The surface of Bacteroidota arsenate reductase that this nanobody covers is a patchwork of loops, helices and a short stretch of strand. It includes an acidic loop, a phenylalanine on the strand, and a leucine and a proline near the C terminus.

The target's sequence is: MEHKKKIEMELKFIYNSNQLKEREALAYIKSLDKHVINELDVHKMNITESQLADLARKLDVEVAGLLDEEKEYYQDNLKGKDLSENDILGIIASHPEVLKTPIVSSHESATFVGSSYDFNNIDLEFSSNKGELSNPDEKDN

The starting nanobody is: QLQLVESGGGLVQAGGSMRLSCAASRNIRLFHFGWHRQAPGKQRELVAKIGWRKPSYADSVKGRFTISRDNTKNTVYLQMNSLKVEDTAVYYCAAYNIRGPRFYWGQGTQVTVSS

The predicted pose of the binder on its target:
């Protein structure tokens, strides 16, 4: 009989409910019964430019790293264009289907979740699987 | 597939400086990087990490080592200053794909610090 993990986190699961793979990913992470999962379905809810900028900071990626280049909207409207960070944030806020999803986020950090084949790695990304380092110039949120 | 090749290791006297380089075989914009080291008889340890913007360091090297990346040259660096005999190890570059859990390692470069 396994004992439950001592520390329970609140995680935000940011996803697009139009995508079967992402609904399956949500079901899997909830089935692990390790953390409190707060859902943010970008198909149904507005996501703001400020929230998207925060997400890029938590992911530690450039703002363009939020874009899903495989989406039709990207291919038809964004490919090959020289877009500023503010342009990209506004575009994602208006067309949230172009955001790369799913994303799992905590208070301090975030990570992209891969395909359904990568479900087992979600817990490793948030359970300190690489060791922990201090940031000498850490900025508080 | 990503290949990583470390260079810049060698012999250096205590108190000296050395810069390691990690050359990647392709564009690195979607990768985070780490430098790890393994001393004889010890476990491999993460000494520095860098994402798109944020560096972080193990306490044992903080203030002496600086990690950086040059995305145009697809290269990551570790500047090591005020080197100590305890810094003697094989140093490995590692890459973390931000779109998945995949992990890539270089072959390592030896750093030897003599007193």
């Amino acid at each position: 009989m396994e004992h439950k993990k001592k520390i329970e986190m609140e995680l935000k699961f940011i996803y697009n409910s139009n995508q079967l793979k992402e609904r399956e990913a949500l079901a899997y992470i909830k089935s692990l019964d390790k953390h409190v999962i707060n859902e943010l379905d970008v198909h149904k809810m507005n996501i703001t430019e400020s929230q998207l900028a925060d997400l890029a900071r938590k992911l530690d990626v450039e703002v363009a790293g939020l874009l899903d280049e495989e989406k039709e909207y990207y291919q038809d409207n964004l490919k090959g264009k020289d877009l500023s960070e503010n342009d990209i944030l506004g575009i994602i806020a208006s067309h949230p289907e172009v955001l790369k999803t799913p994303i799992v986020s905590s208070h301090e950090s975030a990570t992209f979740v891969g395909s359904s084949y990568d479900f087992n790695n979600i817990d490793l990304e948030f359970s300190s699987n690489k060791g922990e380092l201090s940031n000498p110039d850490e900025k508080d949120n | 597939q990503l290949q990583l090749v470390e260079s810049g290791g060698g012999l250096v006297q205590a108190g000296g400086s050395m810069r390691l380089s990690c050359a990647a075989s392709r564009n690195i914009r979607l990768f985070h990087f780490g430098w790890h080291r393994q001393a004889p008889g010890k476990q491999r340890e993460l000494v520095a990490k860098i994402g798109w913007r944020k560096p972080s360091y193990a306490d044992s090297v903080k203030g002496r080592f600086t990690i950086s990346r040059d995305n145009t040259k697809n290269t990551v660096y570790l500047q090591m200053n005020s080197l100590k005999v305890e810094d003697t190890a094989v140093y490995y570059c590692a890459a973390y794909n931000i779109r998945g859990p995949r992990f890539y390692w270089g072959q390592g470069t030896q750093v030897t610090v003599s007193s």

Residues are numbered sequentially along each chain, not by an antibody scheme. Every structure and every effect on binding described here is computed, and none is measured.

At the start, the binder's CDR1 and CDR2 loops meet target Asp60, Val61 and Glu62. CDR3 reaches from that acidic loop to target Phe112, while framework Leu46 rests against target Leu133. Each design below is made from the incumbent, the best design so far, and compared with it.

## Ser56 in CDR2

What happens with threonine in place of Ser56, a binder residue that only grazes target Leu133? The predicted effect is negative, and the starting design remains the incumbent. Threonine finds no lasting contact with the target, and the binder sits differently. The branched side chain may fit less comfortably, though so faint a contact explains little.

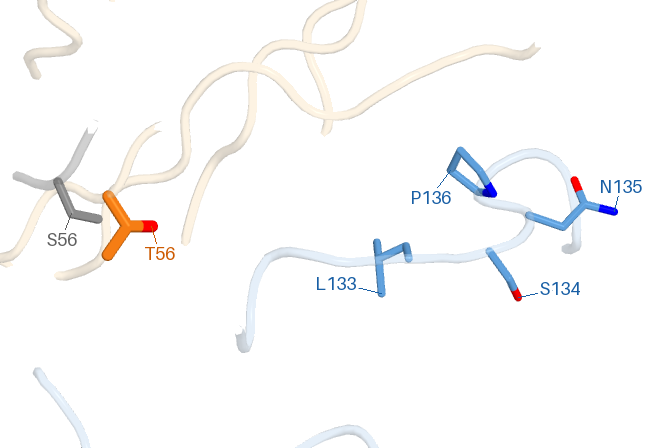
Threonine (orange) in place of binder Ser56 (gray), with target Leu133, Ser134, Asn135 and Pro136 in blue. These views use one predicted model apiece and draw its polar contacts as dashes; the text follows the consensus of the predictions, so the two can differ.

## Arg29 in CDR1

Binder Arg29 forms a salt bridge with target Glu62, so how does the design fare with lysine in place of Arg29? The predicted effect is strongly negative, and the binder can no longer be placed on the target with confidence. Lysine keeps the positive charge, which suggests that arginine's longer reach or its flat, hydrogen-bonding guanidinium group matters too.

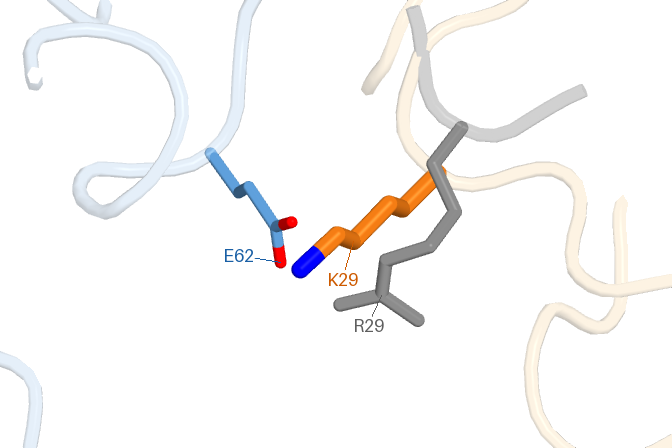
Lysine in place of binder Arg29, shown with target Glu62.

## Arg99 and Pro101 in CDR3

Binder Arg99 hydrogen-bonds to the backbone of target Gly65 and Leu67, forms a salt bridge with Glu69, and lies against Phe112 and the like-charged Lys100. Binder Pro101 just brushes target Asp118. What comes of glycine in place of Arg99 together with valine in place of Pro101?

The pair has a large negative predicted effect and leaves no reliable binding arrangement. Losing arginine's network is a plausible cause, since glycine has no side chain to offer, but this design cannot separate the two mutations.

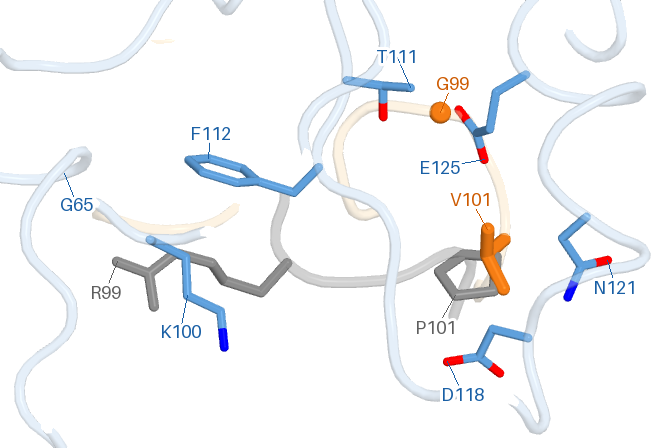
Glycine in place of binder Arg99 and valine in place of Pro101, laid onto the earlier design's pose, with target residues including Gly65, Lys100, Phe112 and Asp118.

## An amide at position 29

What does asparagine in place of Arg29 do, at the binder position that pairs with target Glu62? Its predicted effect is strongly negative, and the binder's placement becomes uncertain. Asparagine is short and neutral, so it cannot form the salt bridge. Taken with the lysine result, this suggests that the site favors arginine's charge and shape together.

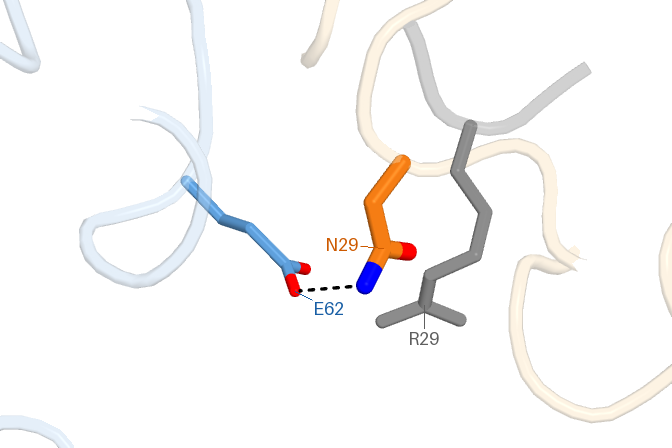
Asparagine in place of binder Arg29, shown with target Glu62.

## His32 in CDR1

Binder His32 leans on target Asp60 and hydrogen-bonds to its backbone. How does asparagine in place of His32 compare? The predicted effect is negative by a wide margin, with no trustworthy model of the complex. Asparagine can also donate a hydrogen bond, but it may lack the reach and flat surface that the histidine ring presents to Asp60.

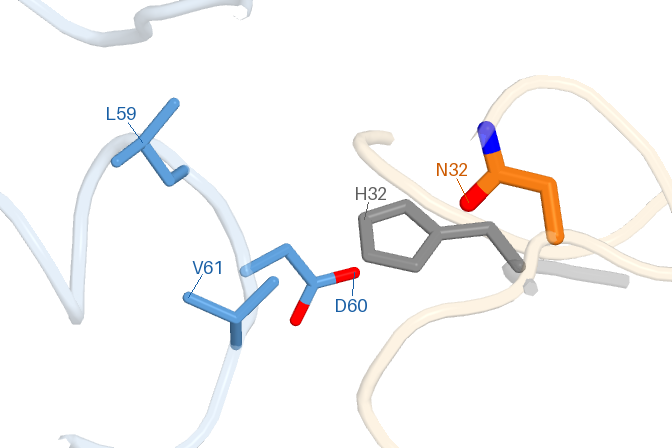
Asparagine in place of binder His32, with target Leu59, Asp60 and Val61.

## Pro101 on its own

What about histidine in place of Pro101, where the binder makes only glancing contact with target Asp118? Here the predicted effect is positive, and this design becomes the incumbent, so His101 is carried forward.

The binder resettles, with the histidine lying against Asp118 and hydrogen-bonding to the backbone of target Phe112. Proline's side chain cannot form hydrogen bonds, so the gain probably comes from a polar ring that can reach an available backbone group on the strand.

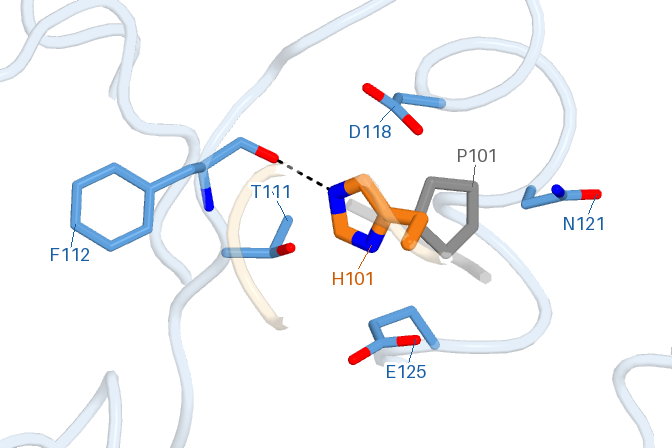
Histidine in place of binder Pro101, with target Thr111, Phe112, Asp118, Asn121 and Glu125.

## Trp52 in CDR2

Binder Trp52 lies across target Asp60, Val61 and Glu62, while its backbone hydrogen-bonds to both the backbone and the side chain of Asp60. What follows from serine in place of Trp52? A large negative effect is predicted, and no dependable docked position emerges. Serine has the same backbone groups but covers far less surface, so the indole ring probably helps seat CDR2 on the acidic loop.

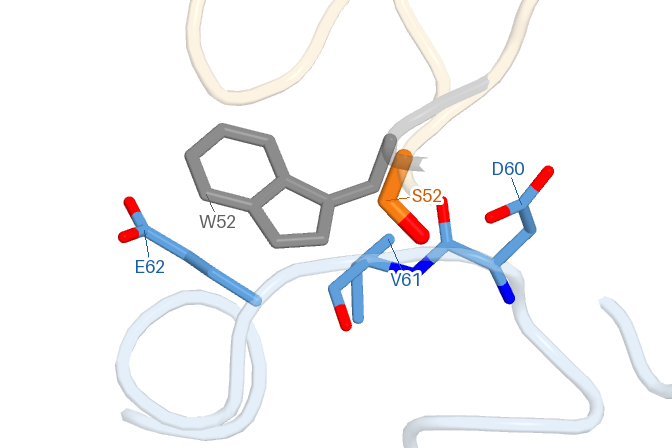
Serine in place of binder Trp52, laid onto the earlier design's pose, with target Asp60, Val61 and Glu62.

## Gly51 in CDR2

Next door, binder Gly51 sits at the edge of contact with target Asp60. What changes with glutamine in place of Gly51? The predicted effect is strongly negative, and the binder's position is left unresolved. A side chain here might crowd the close approach to Asp60, or the loop may need a backbone shape that glycine adopts more easily.

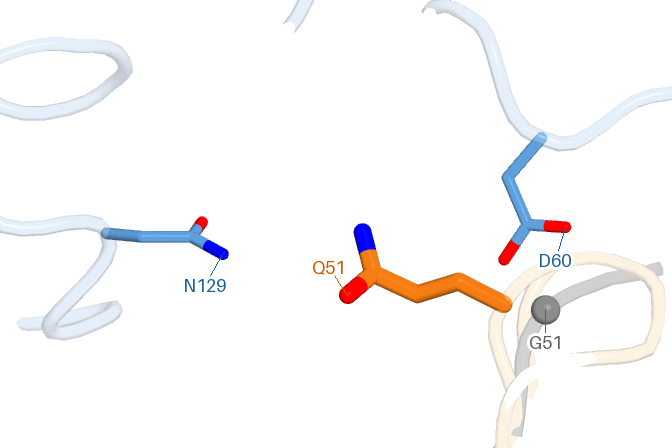
Glutamine in place of binder Gly51, laid onto the earlier design's pose, with target Asp60 and Asn129.

## Lys49 in CDR2

Binder Lys49 only skims target Asn129, so what is the effect of serine in place of Lys49? It is predicted to be negative, and lysine stays. Serine makes no consistent contact and the binder moves: its Trp105 now meets target Pro136, while its Lys54 stops resting against target Asp60. The long lysine may therefore help set the binder's orientation despite its light contact.

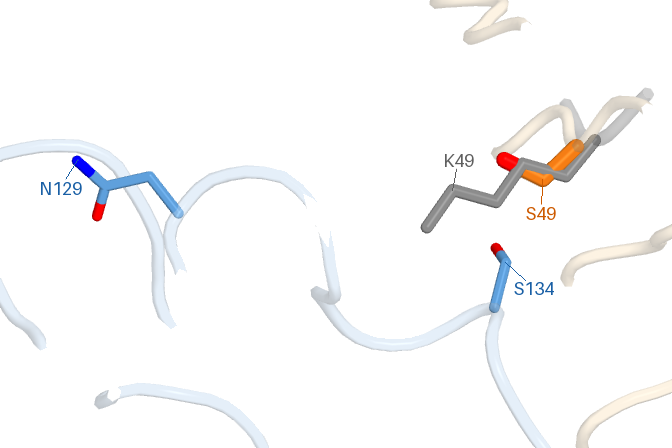
Serine in place of binder Lys49, with target Asn129 and Ser134.

## Trp52 and Phe103

Binder Trp52 covers target Asp60 through Glu62, whereas binder Phe103 has no stable partner on the target. How does a design fare with phenylalanine in place of Trp52 and threonine in place of Phe103? Together they have a strongly negative predicted effect.

Phe52 keeps the same kinds of contact as tryptophan, Thr103 stays unengaged, and the repositioned binder gains a hydrogen bond from His101 to target Thr111. These contacts do not account for the loss. The smaller ring at 52 may cover less surface, or Phe103 may support CDR3 from within, and either mutation could be responsible.

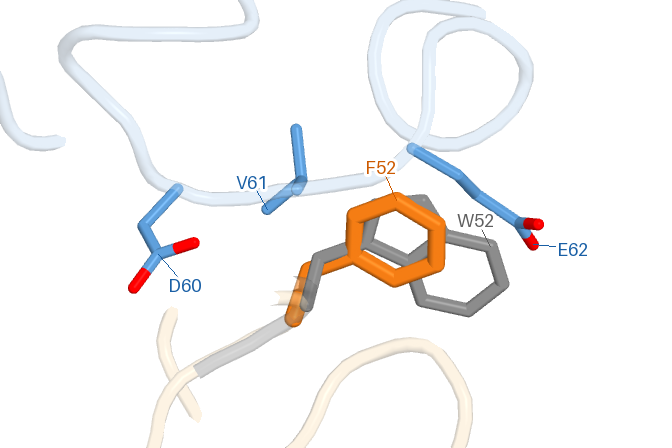
Phenylalanine in place of binder Trp52, with target Asp60, Val61 and Glu62.

## A charge at position 32

Binder His32 sits against target Asp60 and bonds to its backbone. What does arginine in place of His32 bring to this acidic neighborhood? The predicted effect is large and negative.

Arginine gives up Asp60 for a salt bridge with target Glu125, and the binder moves so that its Leu30 presses on target Gly65. As with asparagine, the likely cost is histidine's particular fit to Asp60, which a new salt bridge elsewhere does not seem to repay.

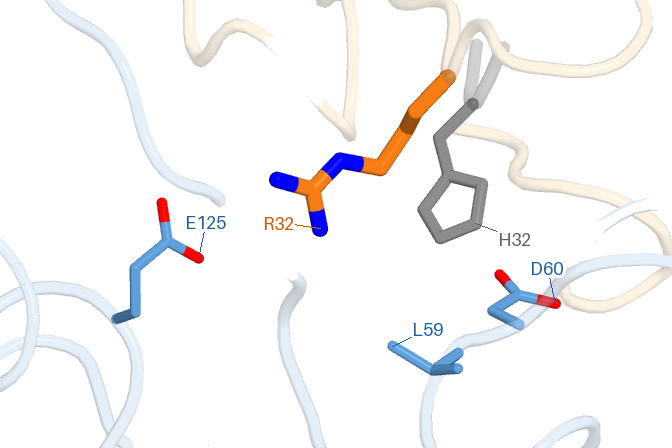
Arginine in place of binder His32, with target Leu59, Asp60 and Glu125.

## Leu30 in CDR1

In the incumbent, binder Leu30 lightly touches target Gly65. What happens with isoleucine in place of Leu30? The predicted effect is strongly negative, and isoleucine holds no regular contact with the target. That small change in contacts hardly explains so large a drop. Isoleucine branches closer to the backbone and could disturb the loop that carries Arg29 and His32.

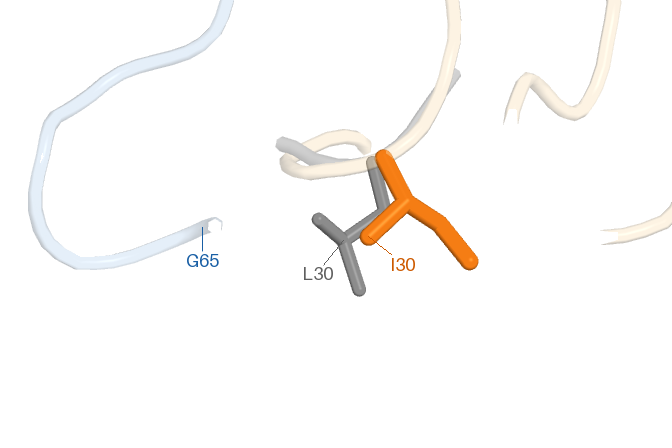
Isoleucine in place of binder Leu30, shown with target Gly65.

## Pro55 in CDR2

Binder Pro55 has no persistent contact with the target, so what does threonine in place of Pro55 do? The predicted effect is positive, and Thr55 joins His101 in the new incumbent. Threonine has no persistent contact either, so the interface offers no direct explanation. Removing proline's backbone constraint may let the neighboring CDR2 residues settle more favorably.

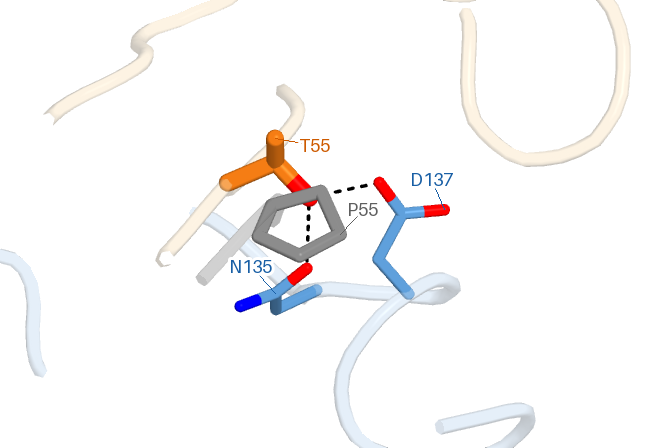
Threonine in place of binder Pro55, with target Asn135 and Asp137.

## Ile98 and Gly100 in CDR3

In this incumbent, binder Ile98 rests on target Val61, and binder Gly100 has no settled contact. What is the result of valine in place of Ile98 along with threonine in place of Gly100? A positive effect is predicted, and both mutations pass into the incumbent.

The binder adjusts its position, and Val98 touches both Val61 and Phe112 of the target, as isoleucine does in the starting design. Thr100 finds no regular partner. Valine may fit this hydrophobic spot more neatly, or threonine may stiffen the loop, but neither mutation is tested alone.

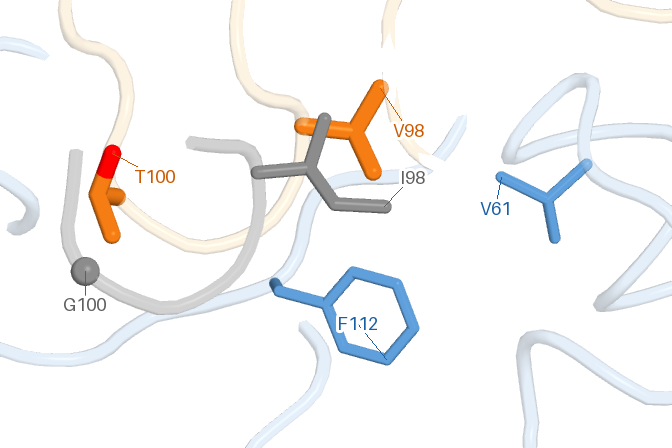
Valine in place of binder Ile98 and threonine in place of Gly100, with target Val61 and Phe112.

## Tyr96 in CDR3

Binder Tyr96 makes marginal contact with target Glu125 and Leu133. How does leucine in place of Tyr96 compare? The predicted effect is about neutral, and the incumbent keeps its tyrosine. Leucine nestles against Leu133, and binder His101 gains hydrogen bonds to target Thr111 and Asp118. The added contacts bring no clear advantage, perhaps because they only offset what the tyrosine contributes.

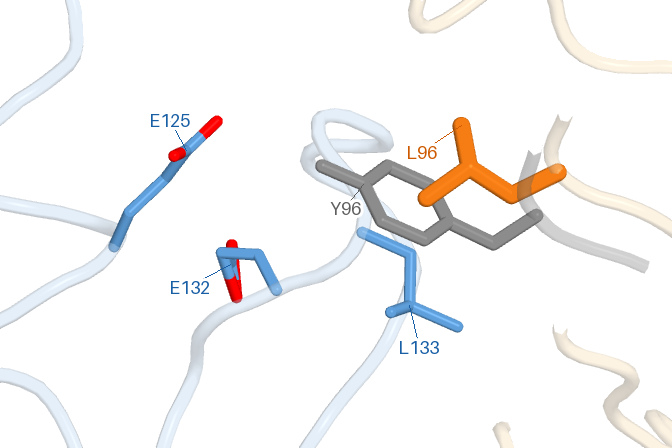
Leucine in place of binder Tyr96, with target Glu125, Glu132 and Leu133.

## The design and its target

The best design overall has threonine in place of Pro55, valine in place of Ile98, threonine in place of Gly100 and histidine in place of Pro101. Relative to the start, their combined predicted effect is strongly positive, and the interface is modelled with confidence.

Its sequence is: QLQLVESGGGLVQAGGSMRLSCAASRNIRLFHFGWHRQAPGKQRELVAKIGWRKTSYADSVKGRFTISRDNTKNTVYLQMNSLKVEDTAVYYCAAYNVRTHRFYWGQGTQVTVSS

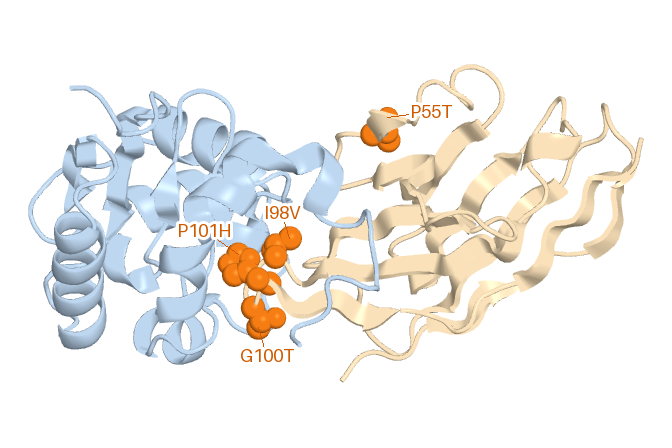
The whole final complex, with the target in pale blue, the binder in pale orange and the side chains that differ from the start as orange spheres.

The predictions favor a binder that holds the target's acidic loop through closely matched shapes as well as charge. That means arginine at binder position 29 for target Glu62, histidine at 32 for the backbone of Asp60, and tryptophan at 52 across Asp60 to Glu62. Following Gly51, the backbone of binder residues 52 to 54 also hydrogen-bonds to target Asp60.

In CDR3, the favored design has a compact hydrophobic side chain at 98 against target Val61 and Phe112, accompanied by threonine at 100. Arginine at 99 reaches target Glu69 and the nearby backbone, and histidine at 101 bonds to the backbone of target Phe112. Toward the target's C terminus, binder His36, Leu46 and Lys49 cover Leu133, and binder Arg44 and Trp105 meet Pro136. Elsewhere on the binder, position 55 prefers threonine to proline, and position 96 accepts tyrosine or leucine.

The predictions argue against shrinking binder Trp52 or Lys49 to serine, putting a long side chain at 51, or trading His32's backbone hydrogen bond for a salt bridge elsewhere. They also disfavor several mutations that look conservative, namely lysine at 29, isoleucine at 30 and threonine at 56, so side-chain shape deserves care even where contact with the target is light.